# Design review of a minibinder against a DUF2914 protein

The target was a DUF2914 domain-containing protein from Myxococcota.

Target sequence: MKSTRWIVMGLCLALSSTAFAEAAKGDVAAEVKAGTGVEKRAVVGEGTTFPAGTTVWVWSRVKGAEGSVKHVWKRDGNPVWTATLRVGSRLWSTQSRRTIPKAGAWEVDVQTADGASIGTIAFTVQ

Starting binder sequence: SDSIIIIQLIIVEYQKKILVIHLKKLKKQRERLIKNIYKNNKGSKDVESLVKRYTKSYDKRIKVAKISIIKLQIVSLILIILLLD

Folding the sequences together gives this model.
């Protein structure tokens, strides 16, 4: 009886230690916009369609993130560039930009440092 | 001894509480992401595709959290049975 109880308690300890998921993340969200520039922490020339050769700015206002966020730029569904952007407080505006010489369908996904999507924007270059 | 089982049970119940809070936060983050995709992509024919693609990772994490809570519930029941022995 004593050895059986010891074995079962050991298995329970092992199971409980492995059942833990990643520590709870804070509530995180992002407002995301695309435009032709960013001034005073706001997007200018906001749109979803831009001419070829435009420097497109993707701006995000991030709530509840810590340390950094990522802007994952995708062309025709394929990731082409990831910008890692500092977050200095619980409410933080940050942006990345890219000059796009050719027509294509674009998405920018805003992610926490661990890869969780918190907002996305789609736009077309023509 | 029963003291060790009781301590283990307290730890497991605390772990379950943390996972339930984590599951609620994941569901809330998923809902917020969906709202942001619709807000940021008004009028797009692609919005349902964006929602499906970008919530897939949350769906996986939610499933893992639910399974982990069930595992801890089972562990709690086993520990209670040992106390009754």
């Amino acid at each position: 009886m004593k050895s059986t109880r010891w074995i079962v308690m050991g298995l329970c300890l092992a199971l409980s230690s492995t059942a833990f998921a990643e520590a709870a993340k804070g509530d995180v969200a992002a407002e995301v916009k695309a435009g032709t520039g960013v001034e005073k922490r706001a997007v200018v020339g906001e749109g979803t369609t831009f001419p070829a050769g435009t420097t497109v700015w993707v701006w995000s206002r991030v709530k509840g993130a810590e340390g950094s966020v990522k802007h994952v730029w995708k062309r025709d569904g394929n990731p082409v560039w990831t910008a890692t952007l500092r977050v200095g407080s619980r409410l933080w505006s940050t942006q990345s930009r890219r000059t796009i010489p050719k027509a294509g369908a674009w998405e920018v996904d805003v992610q926490t440092a661990d890869g969780a999507s918190i907002g996305t924007i789609a736009f077309t270059v023509q | 001894s029963d003291s060790i089982i009781i301590i283990q049970l307290i730890i497991v119940e605390y772990q379950k509480k943390i996972l339930v809070i984590h599951l609620k936060k994941l569901k809330k983050q998923r809902e917020r992401l969906i709202k942001n995709i619709y807000k940021n992509n008004k009028g797009s024919k692609d919005v349902e595709s964006l929602v499906k693609r970008y919530t897939k990772s949350y769906d996986k994490r939610i499933k893992v959290a639910k399974i982990s809570i069930i595992k801890l519930q089972i562990v709690s029941l086993i520990l209670i049975i040992l106390l009754l022995d």

All structures and binding outcomes here were computed predictions, not laboratory measurements.

## 1. Position 68

Mutating binder serine 68 to glutamine was a predicted improvement, and this variant became the parent sequence. Ser68, in the binder's second helix, had rested against target Ala19, whereas Gln68 only grazed target Thr18. That faint contact did not explain the gain.

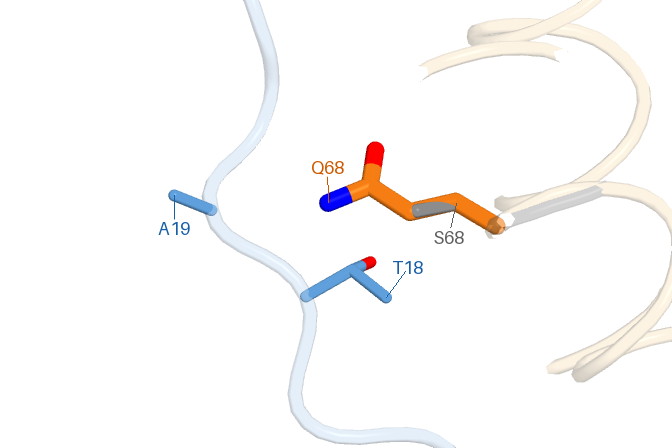
Serine 68 to glutamine near target Thr18 and Ala19, with the old side chain gray, the new one orange and target residues blue. Dashes in these pictures mark polar contacts in a single prediction; the discussion ignores those that don't recur across predictions.

## 2. Positions 5, 58 and 68

I'd call isoleucine 5 to threonine, tyrosine 58 to leucine and glutamine 68 to alanine jointly a loser for predicted binding. Thr5 traded packing against target Met9 for a hydrogen bond to target Arg5, Leu58 lost tyrosine's bond to the target's Ser117 backbone, and Ala68 met target Ala19. The binder also shifted, so blame was hard to assign. None was kept.

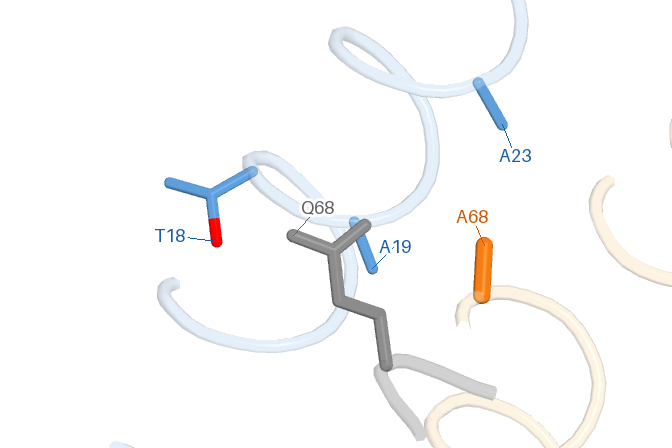
Glutamine 68 to alanine near target Thr18, Ala19 and Ala23.

## 3. Position 29

Under glutamine 29 to glutamate, the predicted interface became far weaker. Gln29, in the binder's first helix, had hydrogen-bonded to the target's Val28 backbone, and the discarded variant had no reliable placement. Glutamate cannot donate that kind of bond, and nearby target Asp27 may have repelled it.

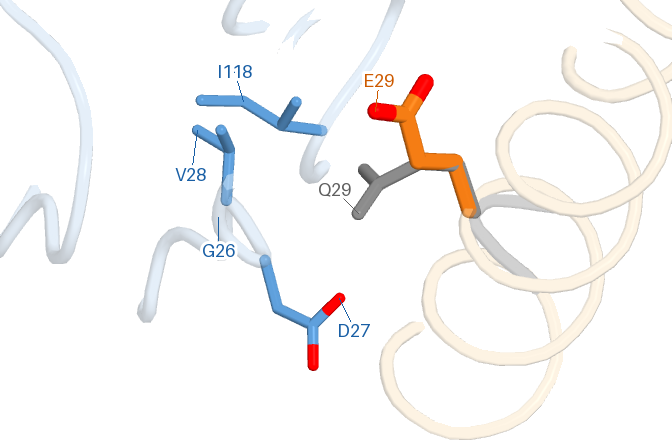
Glutamine 29 to glutamate, overlaid on the earlier pose, near target Gly26, Asp27, Val28 and Ile118.

## 4. Position 54

Taken on its own, tyrosine 54 to lysine appeared to disfavor predicted binding strongly. Tyr54 had hydrogen-bonded to target Lys74 and Glu107 and lain against Lys74, Asp109 and Thr120 on the target's strands. Lysine, which was rejected, gave no dependable complex, perhaps because it removed the ring and brought like charges together.

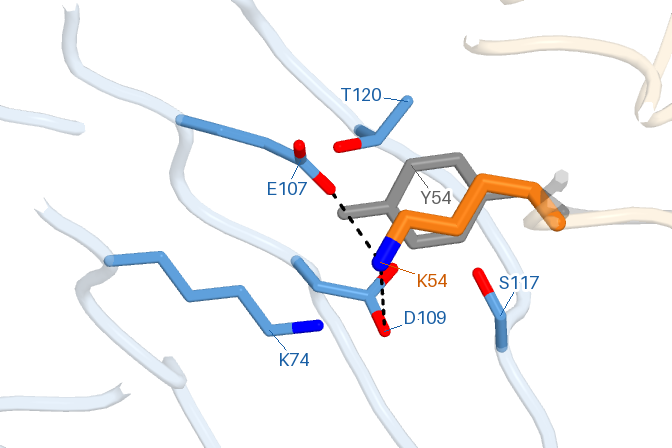
Tyrosine 54 to lysine near target Lys74, Glu107, Asp109 and Thr120.

## 5. Position 78

The binder was altered by mutating isoleucine 78 to leucine, and its predicted grip stayed about the same. These similarly sized hydrophobic residues both sat against target Cys12, although binder Ile4 lost contact with target Trp6. The parent sequence kept isoleucine.

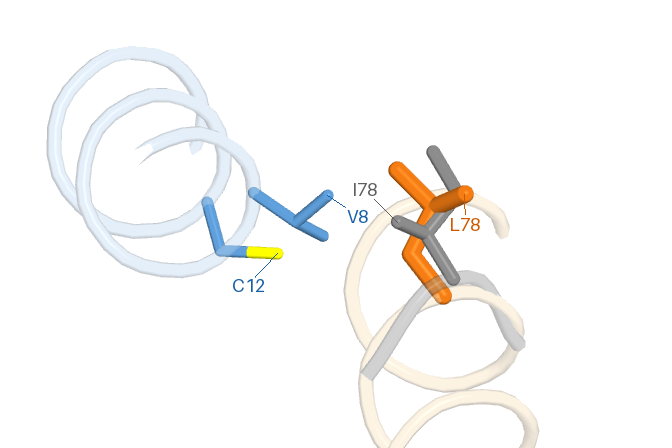
Isoleucine 78 to leucine near target Val8 and Cys12.

## 6. Position 54

The tyrosine 54 to leucine variant gave a large loss in predicted affinity and was dropped. Leucine could not make tyrosine's hydrogen bonds to target Lys74 and Glu107, and no convincing complex emerged. Together with the lysine result, this suggested that the site favored a ring carrying a hydroxyl.

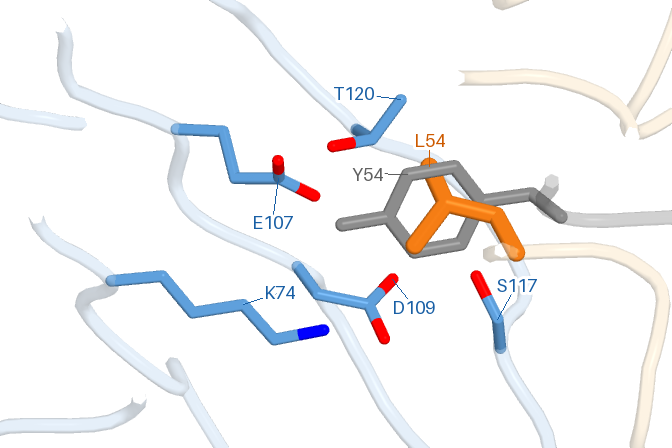
Tyrosine 54 to leucine near target Lys74, Glu107, Asp109 and Thr120.

## 7. Positions 22, 59 and 68

Combining histidine 22 to asparagine, aspartate 59 to asparagine and glutamine 68 to serine was predicted to be a major setback. His22 had bonded to the target's Glu22 backbone, Asp59 had lacked a consistent partner, and Gln68 had brushed target Thr18. The variant could not be placed reliably and was dropped. Undoing the earlier gain at position 68 may have contributed.

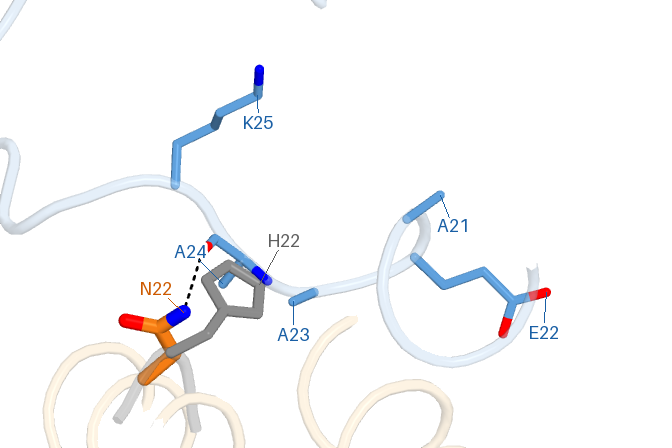
Histidine 22 to asparagine near target Ala21 through Lys25.

## 8. Position 50

I'd call leucine 50 to glutamine a heavy loser for predicted binding. Leu50 had pressed against target Glu107 and Ala122, while Gln50 only skimmed them and target Thr120. Contacts formed elsewhere, but binder Gln29 lost its backbone bond. A polar amide probably suited this strand surface poorly, and leucine stayed.

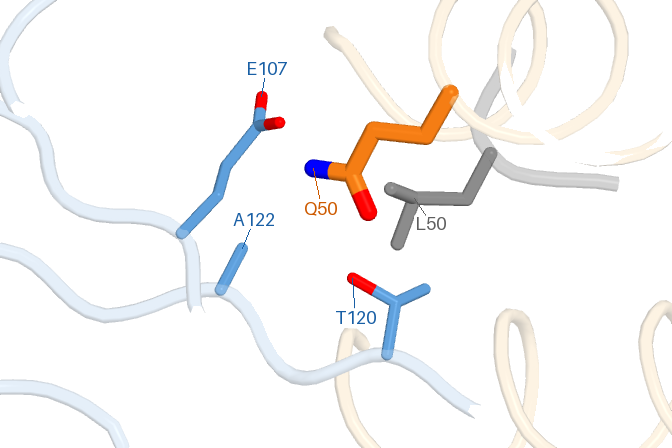
Leucine 50 to glutamine near target Glu107, Thr120 and Ala122.

## 9. Position 15

Under glutamine 15 to lysine, the modelled interface became stronger, and the mutation joined the parent sequence. Gln15 had leaned on target Phe20, whereas Lys15 hydrogen-bonded to the target's Ser16 backbone. Lysine's longer reach may have helped, even though binder His22 lost its bond to target Glu22.

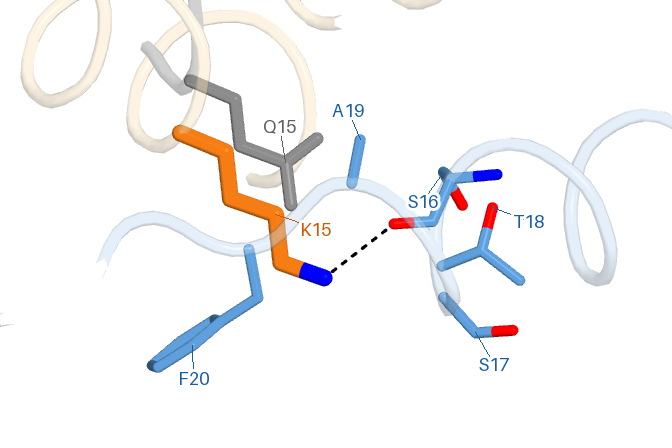
Glutamine 15 to lysine near target Ser16 through Phe20.

## 10. Positions 8, 41 and 57

Taken together, glutamine 8 to methionine, asparagine 41 to leucine and serine 57 to lysine appeared to disfavor predicted binding. Met8 fitted more closely against target Met9 and Leu13. Leu41 kept packing but gave up bonds to the target's Thr120 and Ala122 backbone, and Lys57 newly reached target Gly115 and Ala116. Binder Leu33 meanwhile left target Ile118. These mixed changes identified no single cause, and the set was rejected.

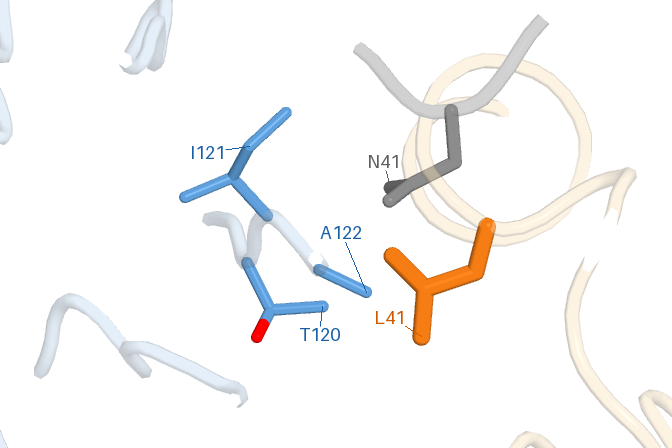
Asparagine 41 to leucine near target Thr120, Ile121 and Ala122.

## 11. Position 2

Mutating aspartate 2 to serine left the binder's expected grip about as it was. A salt bridge to target Arg5 disappeared without replacement, suggesting that this pairing near the chain ends contributed little. The parent sequence was unchanged.

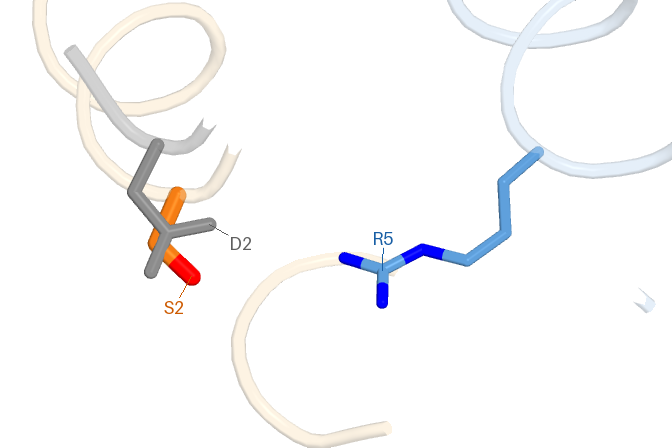
Aspartate 2 to serine near target Arg5.

## 12. Positions 36, 40 and 68

The variant with asparagine 36 to phenylalanine, asparagine 40 to tryptophan and glutamine 68 to alanine showed a large predicted affinity loss. Asn36 had bonded to the target backbone at Ala30 and Ile118, and Asn40 at Val32 and Thr120. In the shifted complex, Phe36 had no lasting partner, Trp40 met target Thr48 and Ala68 met target Ala19. The bulky rings may have displaced the binder, and nothing was carried forward.

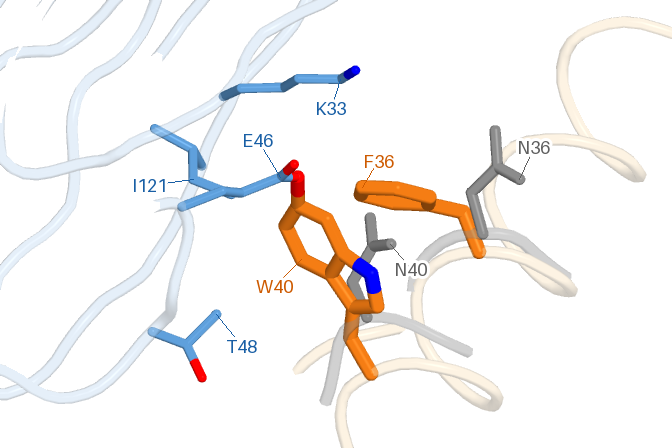
Asparagine 40 to tryptophan and asparagine 36 to phenylalanine, with the old binder overlaid on the new pose, near target Lys33, Glu46, Thr48 and Ile121.

## 13. Position 36

Asparagine 36 to tyrosine was a severe predicted setback and was not kept. Replacing the small amide that had linked target Ala30 and Ile118 left no trustworthy arrangement. An aromatic residue here was thus harmful alone, plausibly through crowding and lost backbone bonds.

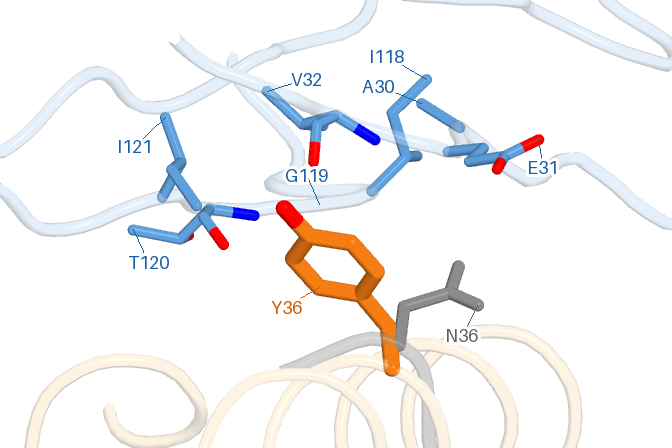
Asparagine 36 to tyrosine, overlaid on the earlier pose, near target Ala30 through Val32 and Ile118 through Ile121.

## 14. Positions 22, 41 and 82

I'd call histidine 22 to methionine, asparagine 41 to leucine and leucine 82 to methionine jointly a winner for predicted binding, and all entered the parent sequence. Met22 extended contact from target Ala24 to Ala23 and Asp27. Leu41 lost asparagine's backbone bonds and rested on target Ala122. Met82 kept its own backbone's bond to target Arg5 and spread its packing from target Val8 to Arg5 and Met9.

Binder Lys25 also replaced Arg32 as the salt-bridge partner of target Asp27. The flexible methionines may have fitted the helical surface better, but no mutation was tested alone.

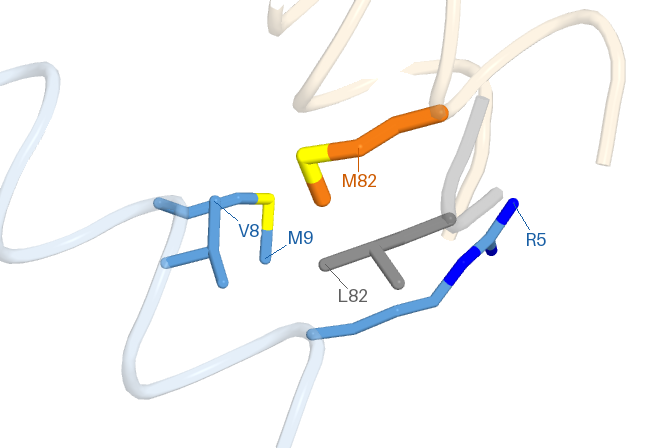
Leucine 82 to methionine near target Arg5, Val8 and Met9.

## 15. Position 8

Under glutamine 8 to methionine, the computed interface became neither clearly stronger nor weaker. A hydrogen bond to the target's Met9 backbone gave way to nonpolar contact with target Met9 and Leu13, and binder Lys15 gained a bond to target Ser16. The exchange seemed roughly even, and glutamine remained.

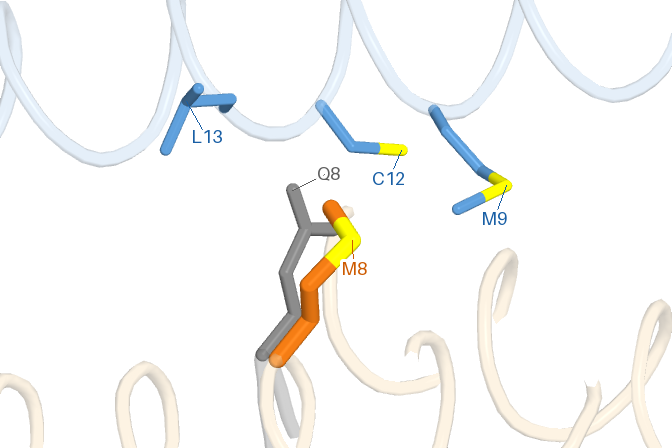
Glutamine 8 to methionine near target Met9, Cys12 and Leu13.

## 16. Positions 50, 61 and 79

Taken together, leucine 50 to proline, arginine 61 to glutamate and leucine 79 to arginine appeared to disfavor predicted binding sharply. Leu50 had contacted target Glu107, Arg61 had bonded to the target backbone at Gly26, Val28 and Ser117, and Leu79 had covered target Cys12. No credible complex remained, and the set was dropped. A helix-breaking proline, a reversed charge or a charge in a nonpolar patch could each have been responsible.

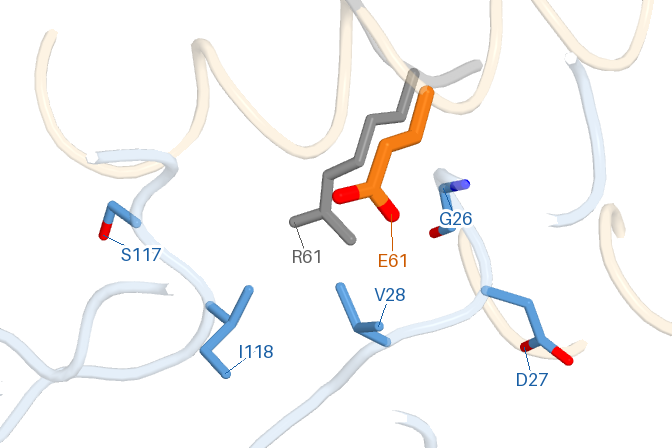
Arginine 61 to glutamate, overlaid on the earlier pose, near target Gly26 through Val28, Ser117 and Ile118.

## 17. Positions 19, 33 and 57

The binder was altered by leucine 19 to glutamine, leucine 33 to alanine and serine 57 to leucine, and its predicted grip loosened greatly. Leu19 had lain against target Phe20 and Ala23, Leu33 had grazed target Thr120, and Ser57 had bonded to the target's Ser117 backbone. The variant's placement was uncertain, possibly from lost hydrophobic contact or crowding at position 57. The parent sequence stood.

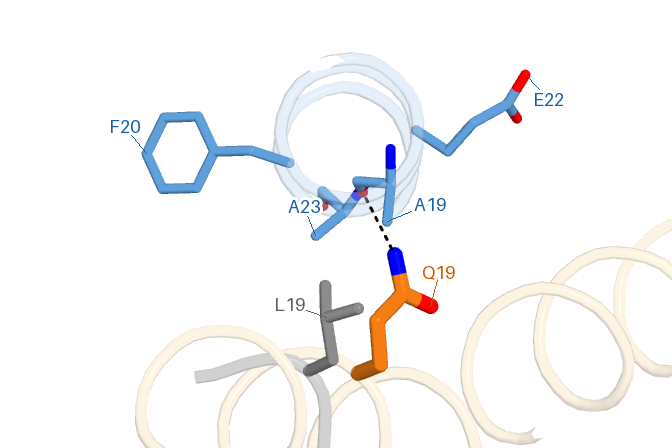
Leucine 19 to glutamine near target Ala19, Phe20, Glu22 and Ala23.

## What the predictions favored

The best design was variant 14: SDSIIIIQLIIVEYKKKILVIMLKKLKKQRERLIKNIYKNLKGSKDVESLVKRYTKSYDKRIKVAKIQIIKLQIVSLILIIMLLD

It carried Lys15, Met22, Leu41, Gln68 and Met82, and was predicted to bind far better than the start, with a confidently modelled interface.

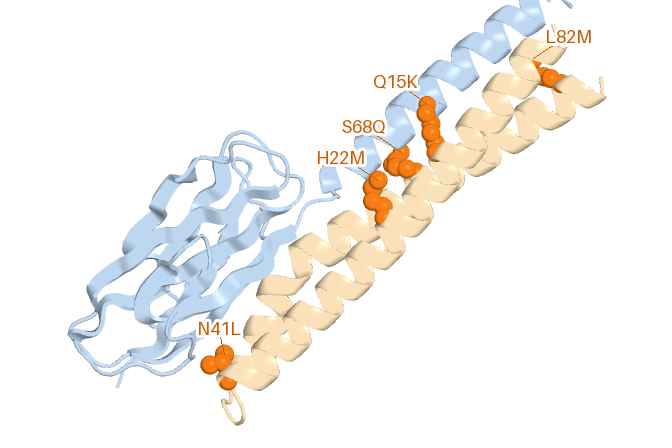
The final complex, with the target pale blue, the binder pale orange and side chains that differ from the start as orange spheres.

Against the target's strands, the predictions favored binder Tyr54, with its ring and hydroxyl, and hydrophobic Leu50. Single mutations also supported neutral amides at binder positions 29 and 36, although Asn36 made no steady contact in the final complex. Binder Ser57 and Arg61 bonded to the target's loop backbone, but were changed only in combinations.

Along the target's helical stretch, the favored binder offered nonpolar Leu19, Met22, Leu79 and Met82, also judged only in combinations. Lys15 and Gln68 each improved predicted binding, while positions 2, 8 and 78 tolerated the replacements tried.

The predictions argued against glutamate at binder position 29, aromatic bulk at 36, a polar residue at 50, and lysine or leucine at 54. Proline within a helix and charge reversal at 61 were suspect on less direct evidence.